Side-chain recognition between a minibinder and a Paramecium BTB protein

The target is a BTB domain-containing protein from Paramecium, possibly a single domain of it.

Target sequence: MPYIFYEIKLELNIMNQKQFKVQFSNSQEIRDIRESVVFKNSLFLQMIDELNPKGETIHLDVKVEDFDKIGAFILTLFDNLKCQQENNVFNNLEDLRIQELSKDLFKDLAEKQILQLLSVAEYLDIPGLIVVLTTQFSSLIKDHPTTFINQSL

Starting minibinder sequence: MISLKEVIRIHKVARKMLLLIRIFGKAGVSEEEIIEALAEYLDRFEHEHHYHFTEDDLKLAKKILKKSDPDTYERAAKIIEKAYRRRRRRRR

Structure prediction before any mutation:
Amino acid sequence: MPYIFYEIKLELNIMNQKQFKVQFSNSQEIRDIRESVVFKNSLFLQMIDELNPKGETIHLDVKVEDFDKIGAFILTLFDNLKCQQENNVFNNLEDLRIQELSKDLFKDLAEKQILQLLSVAEYLDIPGLIVVLTTQFSSLIKDHPTTFINQSL
Amino acid sequence: MISLKEVIRIHKVARKMLLLIRIFGKAGVSEEEIIEALAEYLDRFEHEHHYHFTEDDLKLAKKILKKSDPDTYERAAKIIEKAYRRRRRRRR
Repeated sequence: MPYIFYEIKLELNIMNQKQFKVQFSNSQEIRDIRESVVFKNSLFLQMIDELNPKGETIHLDVKVEDFDKIGAFILTLFDNLKCQQENNVFNNLEDLRIQELSKDLFKDLAEKQILQLLSVAEYLDIPGLIVVLTTQFSSLIKDHPTTFINQSL
Repeated sequence: MISLKEVIRIHKVARKMLLLIRIFGKAGVSEEEIIEALAEYLDRFEHEHHYHFTEDDLKLAKKILKKSDPDTYERAAKIIEKAYRRRRRRRR
């Protein structure tokens, strides 16, 4: 009974689910992001969805490249943690594997790139990603205090 | 009463200030220096967006912070309020 009820409910939701249309800060194209991994993990976008019952296009102050990078990172974490079937992979970040994987994933990024990703993740309110990026960035900024942060933000 | 556009704007500002408080705190920056940095951020935001923050905006920002990080809310709210007041004194 649970499988059949779940499948029926999912199909009805697909048939009735409105689009979540956005226009990114650096593009005139309108994109439906409702099925994106970013939307599914962004508390801010989910809140906007609740406040936008008419489905009007949202002007999102995020560059399309940054949105795509955030999405790619979330997918990479899902693949490496084998949590692809779970919708809320970032609910608990005390997992040592997440911490170690984060160090490897971000080791090739410049400090400015990490800070930019952190700023976007904070704006979108993606809690697990914020924690992971903050942890990585904190280890880097011990040598680059307020002057660097002000210039980068 | 508050438009969606206004919610999005204040959310952006509030989250940015919370980020700066966290980062500067982890870097060992003094509370006074954090307040100065936030005041500078608020001034730049008002200039870039041709916007003037209001007391209602401050109240909304505090509500957003309480929801976002309740464990640090009391400290963050005081810092943000001081930064809000300080930005007024810098406009001369």

All structures and binding changes described here come from computer predictions of the interface, not from measurement.

The first variant, L20I, is predicted to improve binding over the starting design. In the binder's first helix, isoleucine rests against target Leu153 just as leucine does, while binder Arg44 gains a hydrogen bond to the backbone of target Asn150. The branched isomer may settle the neighbouring surfaces differently, but its own contacts reveal no advantage. This variant becomes the current lead.

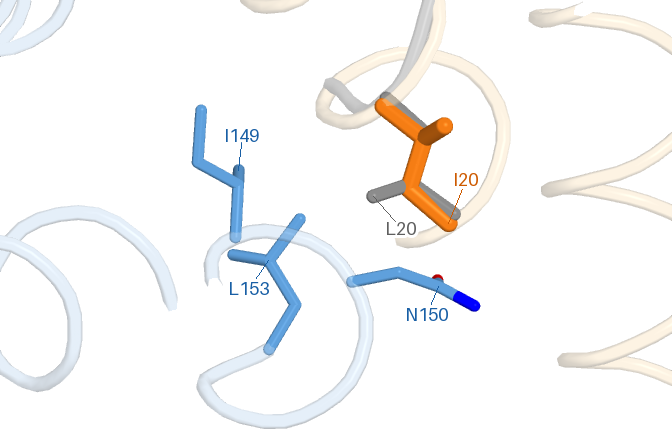
L20I near target Ile149, Asn150 and Leu153, with the old side chain in gray, the new one in orange and target residues in blue. In every panel, a dashed line is a polar contact in that particular model; the text goes by what most predictions agree on, which may be fewer bonds.

Combining R22Q and F24L, both in the first helix, is expected to reduce affinity sharply. Binder Arg22 forms a salt bridge with target Glu122, whereas neutral glutamine only grazes target Ile130 and Thr134. At binder position 24, leucine keeps target Ile149 and adds Pro145, but gives up Thr146 and Asn150. Binder His11 also loses its hold on target Tyr123. The missing charge, the missing aromatic ring or both could be responsible, and neither mutation is kept.

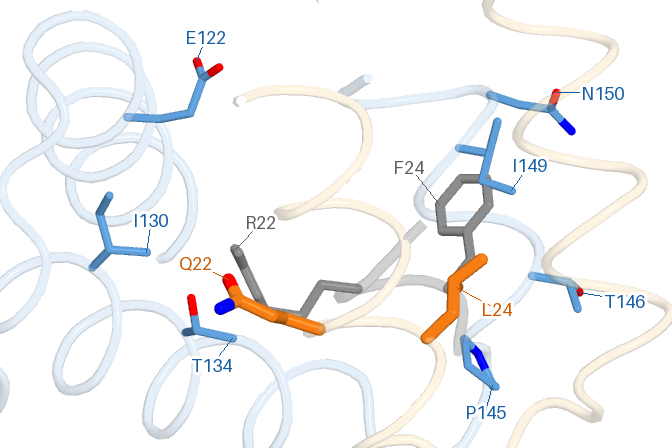
R22Q and F24L with target Glu122, Ile130, Thr134, Pro145, Thr146, Ile149 and Asn150.

The variant carrying R44K and K67R outperforms the current lead in silico. In the binder's second helix, Lys44 gives up arginine's hydrogen bond to target Asn150 and just brushes Leu153. In the third helix, where Lys67 has no stable partner, arginine lies along target Met47 and forms a salt bridge with Glu50. Its broad charged head plausibly suits this site, where a nonpolar residue adjoins an acidic one, although the two mutations cannot be credited separately. Both are carried forward.

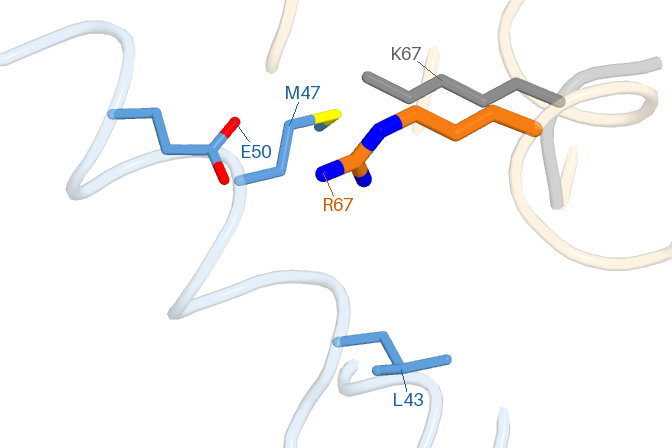
K67R beside target Leu43, Met47 and Glu50.

Together, H11M and I23L are predicted to weaken binding greatly. Binder His11, in the first helix, touches target Phe44 and Tyr123 and hydrogen-bonds to the Tyr123 backbone. Methionine abandons Tyr123 and lies among Phe44, Met47 and Ile48. Further along the helix, Leu23 preserves isoleucine's contacts with target Leu118 and Phe137 and adds Leu153. The lost hydrogen bond is the more obvious suspect, but this pair alone cannot establish that. The lead is unchanged.

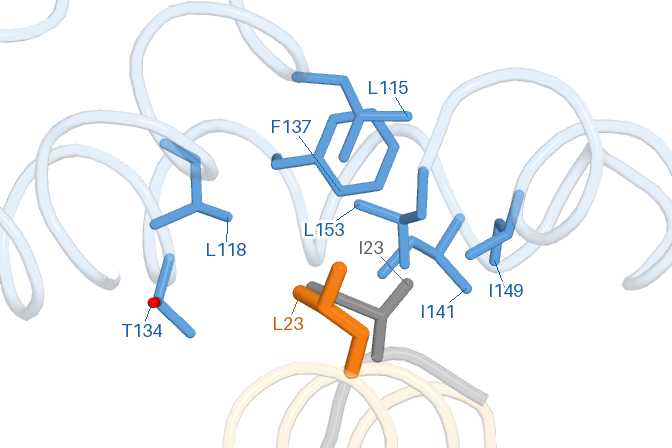
I23L among target Leu115, Leu118, Phe137, Ile141, Ile149 and Leu153.

R15Q underperforms the current lead in silico by a wide margin. From the binder's first helix, Arg15 forms salt bridges with target Glu122 and Asp125 and a hydrogen bond to the Glu122 backbone. Glutamine still touches both acids but makes none of these bonds. A polar side chain without a positive charge appears to be a poor match for this acidic patch, and arginine stays.

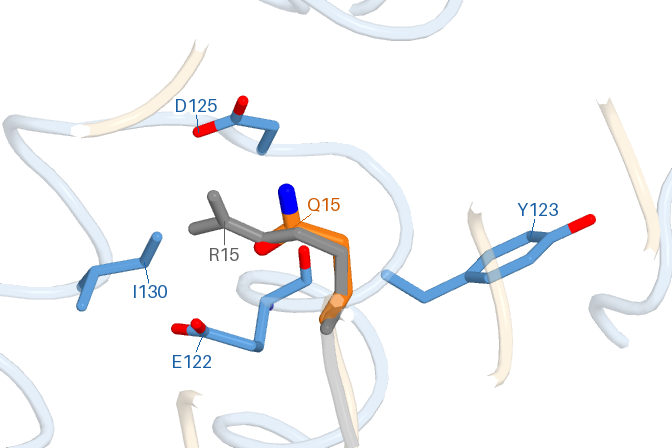
R15Q facing target Glu122, Tyr123 and Asp125.

With L19M, predicted binding is essentially unchanged. Binder Leu19, also in the first helix, sits against target Leu118, Ser119 and Glu122. Methionine keeps these neighbours and extends to Leu115, and binder Glu40 picks up a hydrogen bond to target Asn150. The site seems to accept a flexible nonpolar chain without rewarding its extra reach, so leucine remains.

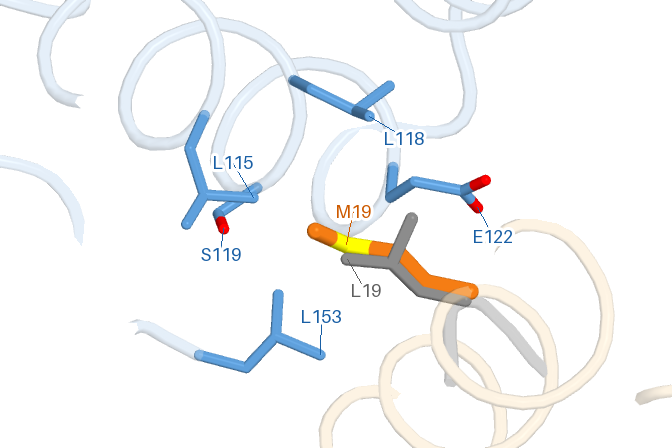
L19M against target Leu115, Leu118, Ser119 and Glu122.

I23R is predicted to impair binding severely. Binder Ile23 nestles against target Leu118 and Phe137, and with arginine in its place the complex cannot be modelled reliably enough to describe new contacts. A likely explanation is the cost of forcing a long, charged group out of water and onto a hydrophobic surface. The mutation is discarded.

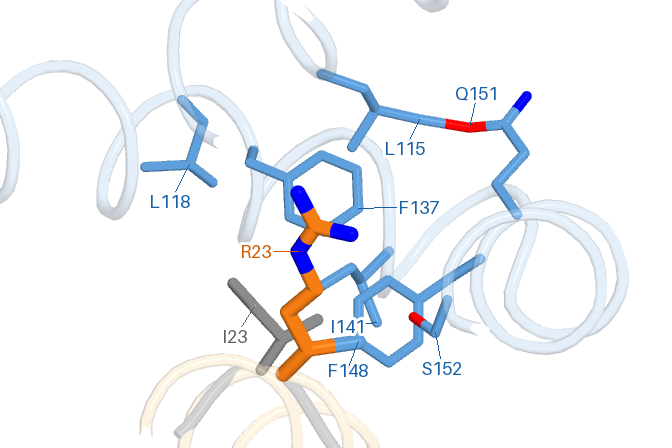
I23R in the region of target Leu115, Leu118, Phe137, Ile141 and Phe148.

The R67M variant is expected to reduce affinity. Binder Arg67 engages both target Met47 and Glu50, while methionine makes no lasting contact with the target, even with nonpolar Met47. This suggests that the salt bridge helps hold the side chain in place, and it supports a role for Arg67 in the earlier gain from R44K and K67R. Arginine is retained.

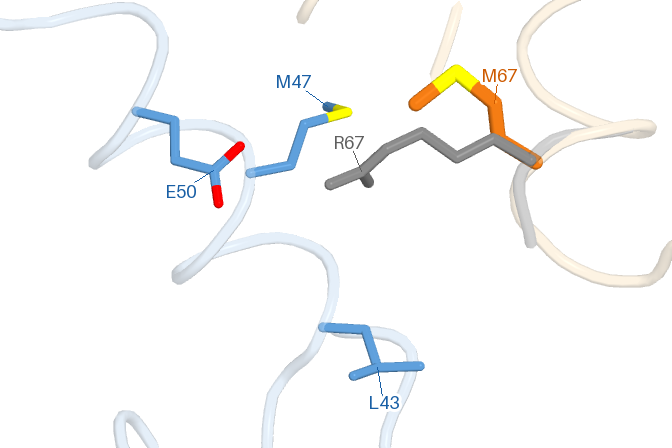
R67M near target Leu43, Met47 and Glu50.

L19F is predicted to weaken binding. Phenylalanine keeps the contacts of binder Leu19 with target Leu118 and Glu122 and reaches Leu115 and Leu153, but loses Ser119. Since methionine also reaches Leu115 and carries no predicted penalty, the difficulty may be the rigid, bulky ring, which has fewer ways to adapt to the face of the target helix. The lead keeps leucine.

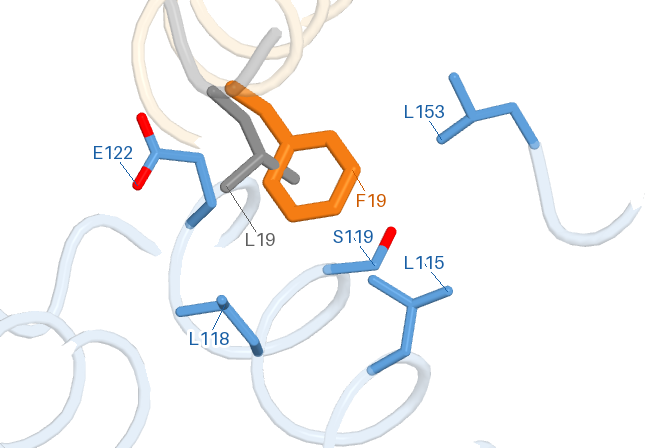
L19F with target Leu115, Leu118, Ser119, Glu122 and Leu153.

In silico, A37D performs about as well as the current lead. Ala37, in the binder's second helix, has no consistent contact with the target, and aspartate adds a hydrogen bond to target Asn150. Such a bond may do little more than replace those both groups would otherwise make with water. The mutation is not adopted.

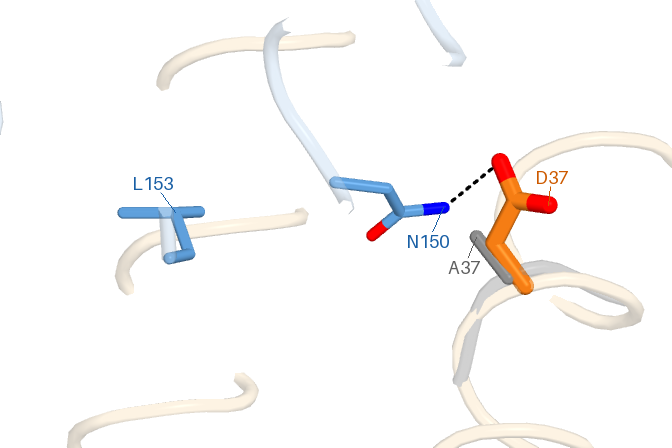
A37D next to target Asn150 and Leu153.

A large loss of affinity is expected for L4A. Near the start of the first helix, binder Leu4 fits against target Ile48, Leu51 and Asn52, whereas alanine's methyl group scarcely reaches Ile48 and Leu51. Shortening the side chain probably leaves this largely hydrophobic patch poorly covered and loosens that end of the helix. Leu4 stays.

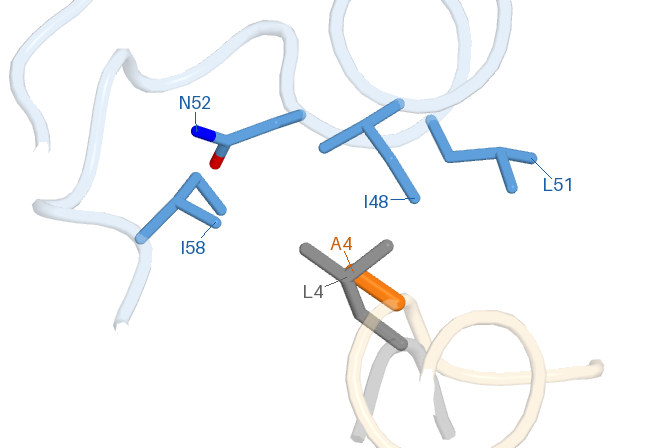
L4A opposite target Ile48, Leu51, Asn52 and Ile58.

R15M is predicted to impair binding strongly. Like glutamine at this binder position, methionine remains in touch with target Glu122 and Asp125 but forms neither the salt bridges nor the backbone hydrogen bond. Binder His11 also slips away from target Tyr123. Because polar and nonpolar replacements fare similarly, arginine's charged, hydrogen-bonding head seems to be what matters here, and it is kept.

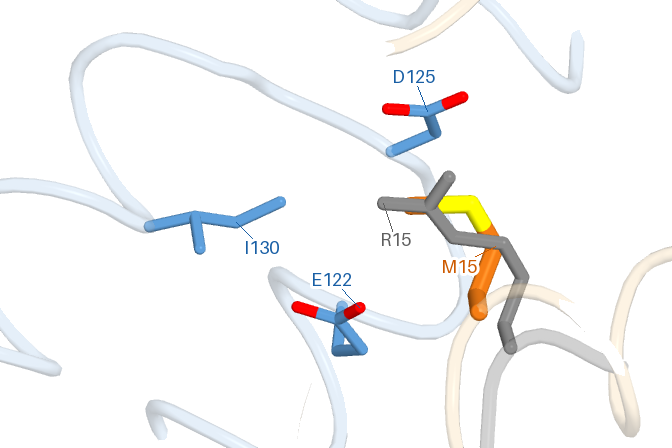
R15M beside target Glu122, Asp125 and Ile130.

On its own, H11M falls far short of the current lead in silico. Methionine again exchanges histidine's contact and backbone hydrogen bond with target Tyr123 for nonpolar contacts with Met47 and Ile48, and binder Ile8 loses target Phe44. Added hydrophobic contact apparently cannot replace a directional bond that may fix the helix in position. H11M is thus enough to account for the earlier result with I23L, whose own effect remains unknown. Histidine is retained.

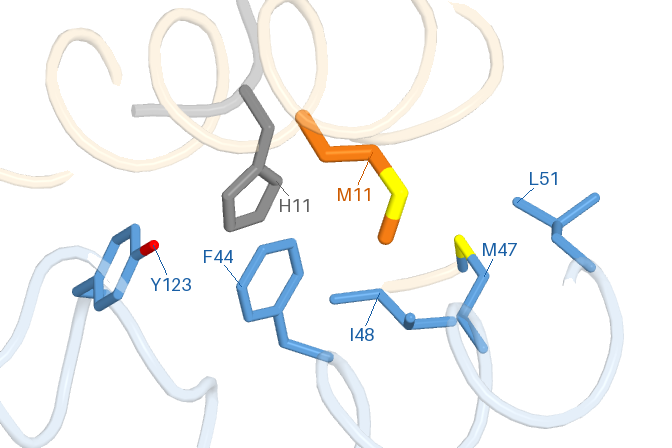
H11M among target Phe44, Met47, Ile48, Leu51 and Tyr123.

I64L is predicted to strengthen binding. Ile64, in the binder's third helix, makes no sustained contact with the target, but leucine reaches target Met47, which binder Arg67 also touches. Binder Arg15 gains contact with target Tyr123 as well. Leucine branches further from the backbone than isoleucine, which may let it cover the methionine more fully. This variant becomes the current lead.

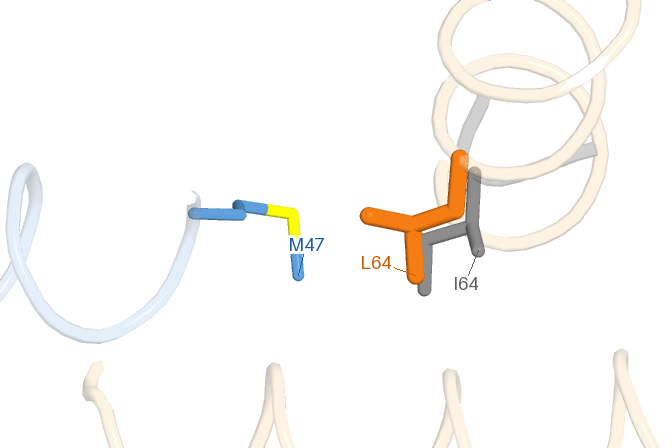
I64L next to target Met47.

Pairing R15Q with A27V is expected to reduce affinity. Binder Gln15 retains only a contact with target Glu122, losing arginine's salt bridges and hydrogen bond. Near the end of the first helix, valine settles against target Ile141, which Ala27 only skims. The predicted loss is milder than for R15Q alone, but the lead has changed in between, so any compensation by valine is uncertain. Neither mutation is carried forward.

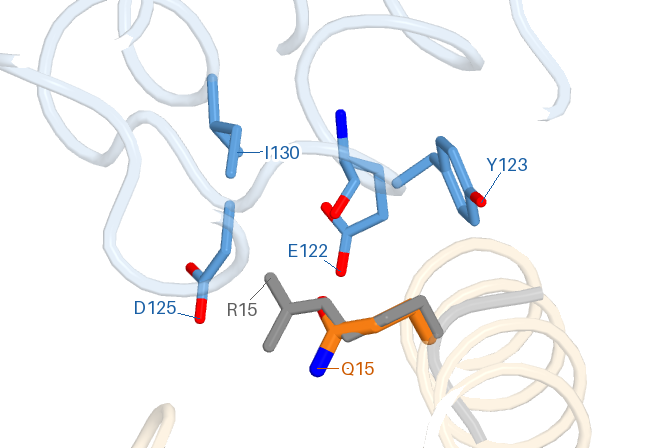
R15Q with target Glu122, Tyr123, Asp125 and Ile130.

K16W underperforms the current lead in silico. Binder Lys16, in the first helix, makes only glancing contact with target Leu153. Tryptophan lies against both Leu153 and Ser119, while neighbouring binder Arg15 loses its contact with target Tyr123. The large ring may disturb the local fit, or the positive charge may be missed near the acidic patch, but the contacts do not settle the matter. Lysine remains.

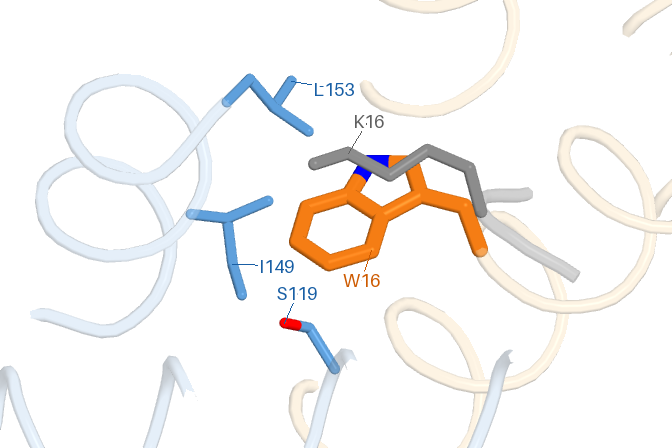
K16W near target Ser119, Ile149 and Leu153.

The combination of R15Q and I20F is predicted to weaken binding markedly. Binder Phe20 spreads over target Ile149, Ser152 and Leu153, where isoleucine makes only light contact with Leu153. Binder Gln15, however, again lacks the bonds to target Glu122 and Asp125, and binder His11 loses side-chain contact with target Tyr123. Whatever the ring contributes, it does not offset the loss of arginine. The lead stands.

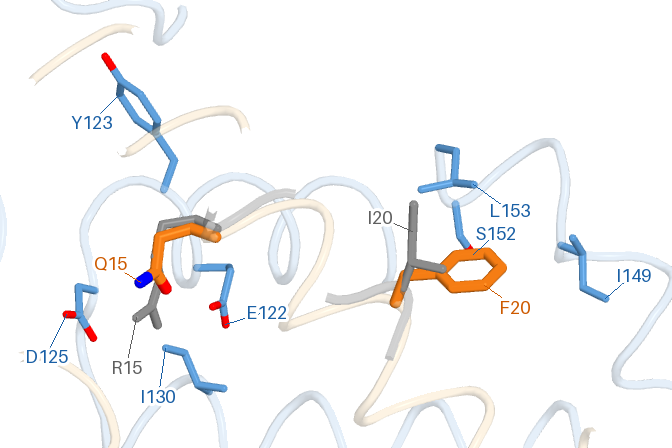
R15Q and I20F with target Glu122, Tyr123, Asp125, Ile149, Ser152 and Leu153.

E33K leaves predicted affinity about where it was. Glu33, in the binder's second helix, lies just within reach of target Thr146, and lysine finds no regular partner. Reversing the charge probably matters little because the position is peripheral to the interface. The mutation is not kept.

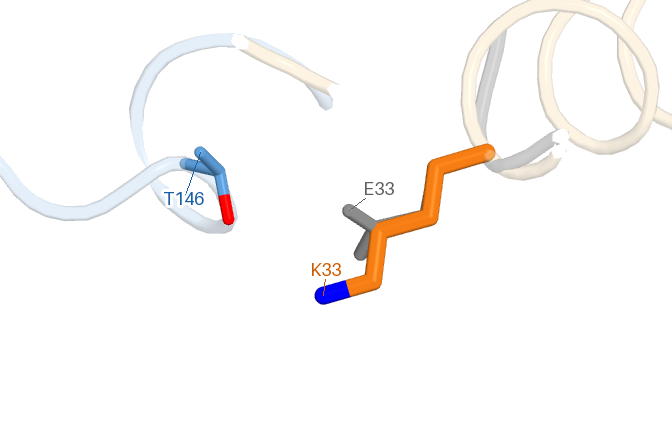
E33K near target Thr146.

The best design overall carries L20I, R44K, I64L and K67R. It far outperforms the starting design in silico, and its interface is modelled with confidence.

Final minibinder sequence: MISLKEVIRIHKVARKMLLIIRIFGKAGVSEEEIIEALAEYLDKFEHEHHYHFTEDDLKLAKKLLKRSDPDTYERAAKIIEKAYRRRRRRRR

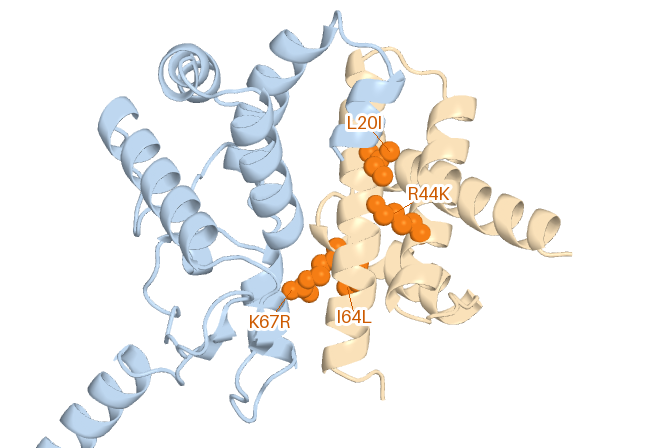
The whole final complex, with the target in pale blue, the binder in pale orange and the side chains that differ from the start as orange spheres.

Against this target, the predictions favor a first helix that combines specific polar bonds with well-fitted nonpolar side chains. Binder position 15 calls for arginine to bridge target Glu122 and Asp125, and position 11 for histidine to bond to the backbone of target Tyr123. On either side, they favor a full-sized hydrophobic residue such as Leu4 against target Ile48 and Leu51, leucine or methionine at position 19 against target Leu118, and nonpolar Ile23 against target Leu118 and Phe137. Isoleucine is preferred to leucine at position 20. Binder Arg22 and Phe24 are best left in place, though the evidence concerns them only as a pair. From the third helix, Leu64 and Arg67 usefully cover target Met47, with the arginine also pairing with Glu50.

The predictions argue against neutral replacements at binder positions 15 and 67, methionine at 11, a tiny side chain at 4, arginine at 23, and large aromatic rings at 16 or 19. The polar changes tried at 33 and 37 make little difference. Extra contact alone is a poor guide, and the modelled interface benefits when new contacts are added with its central salt bridges and backbone hydrogen bonds intact.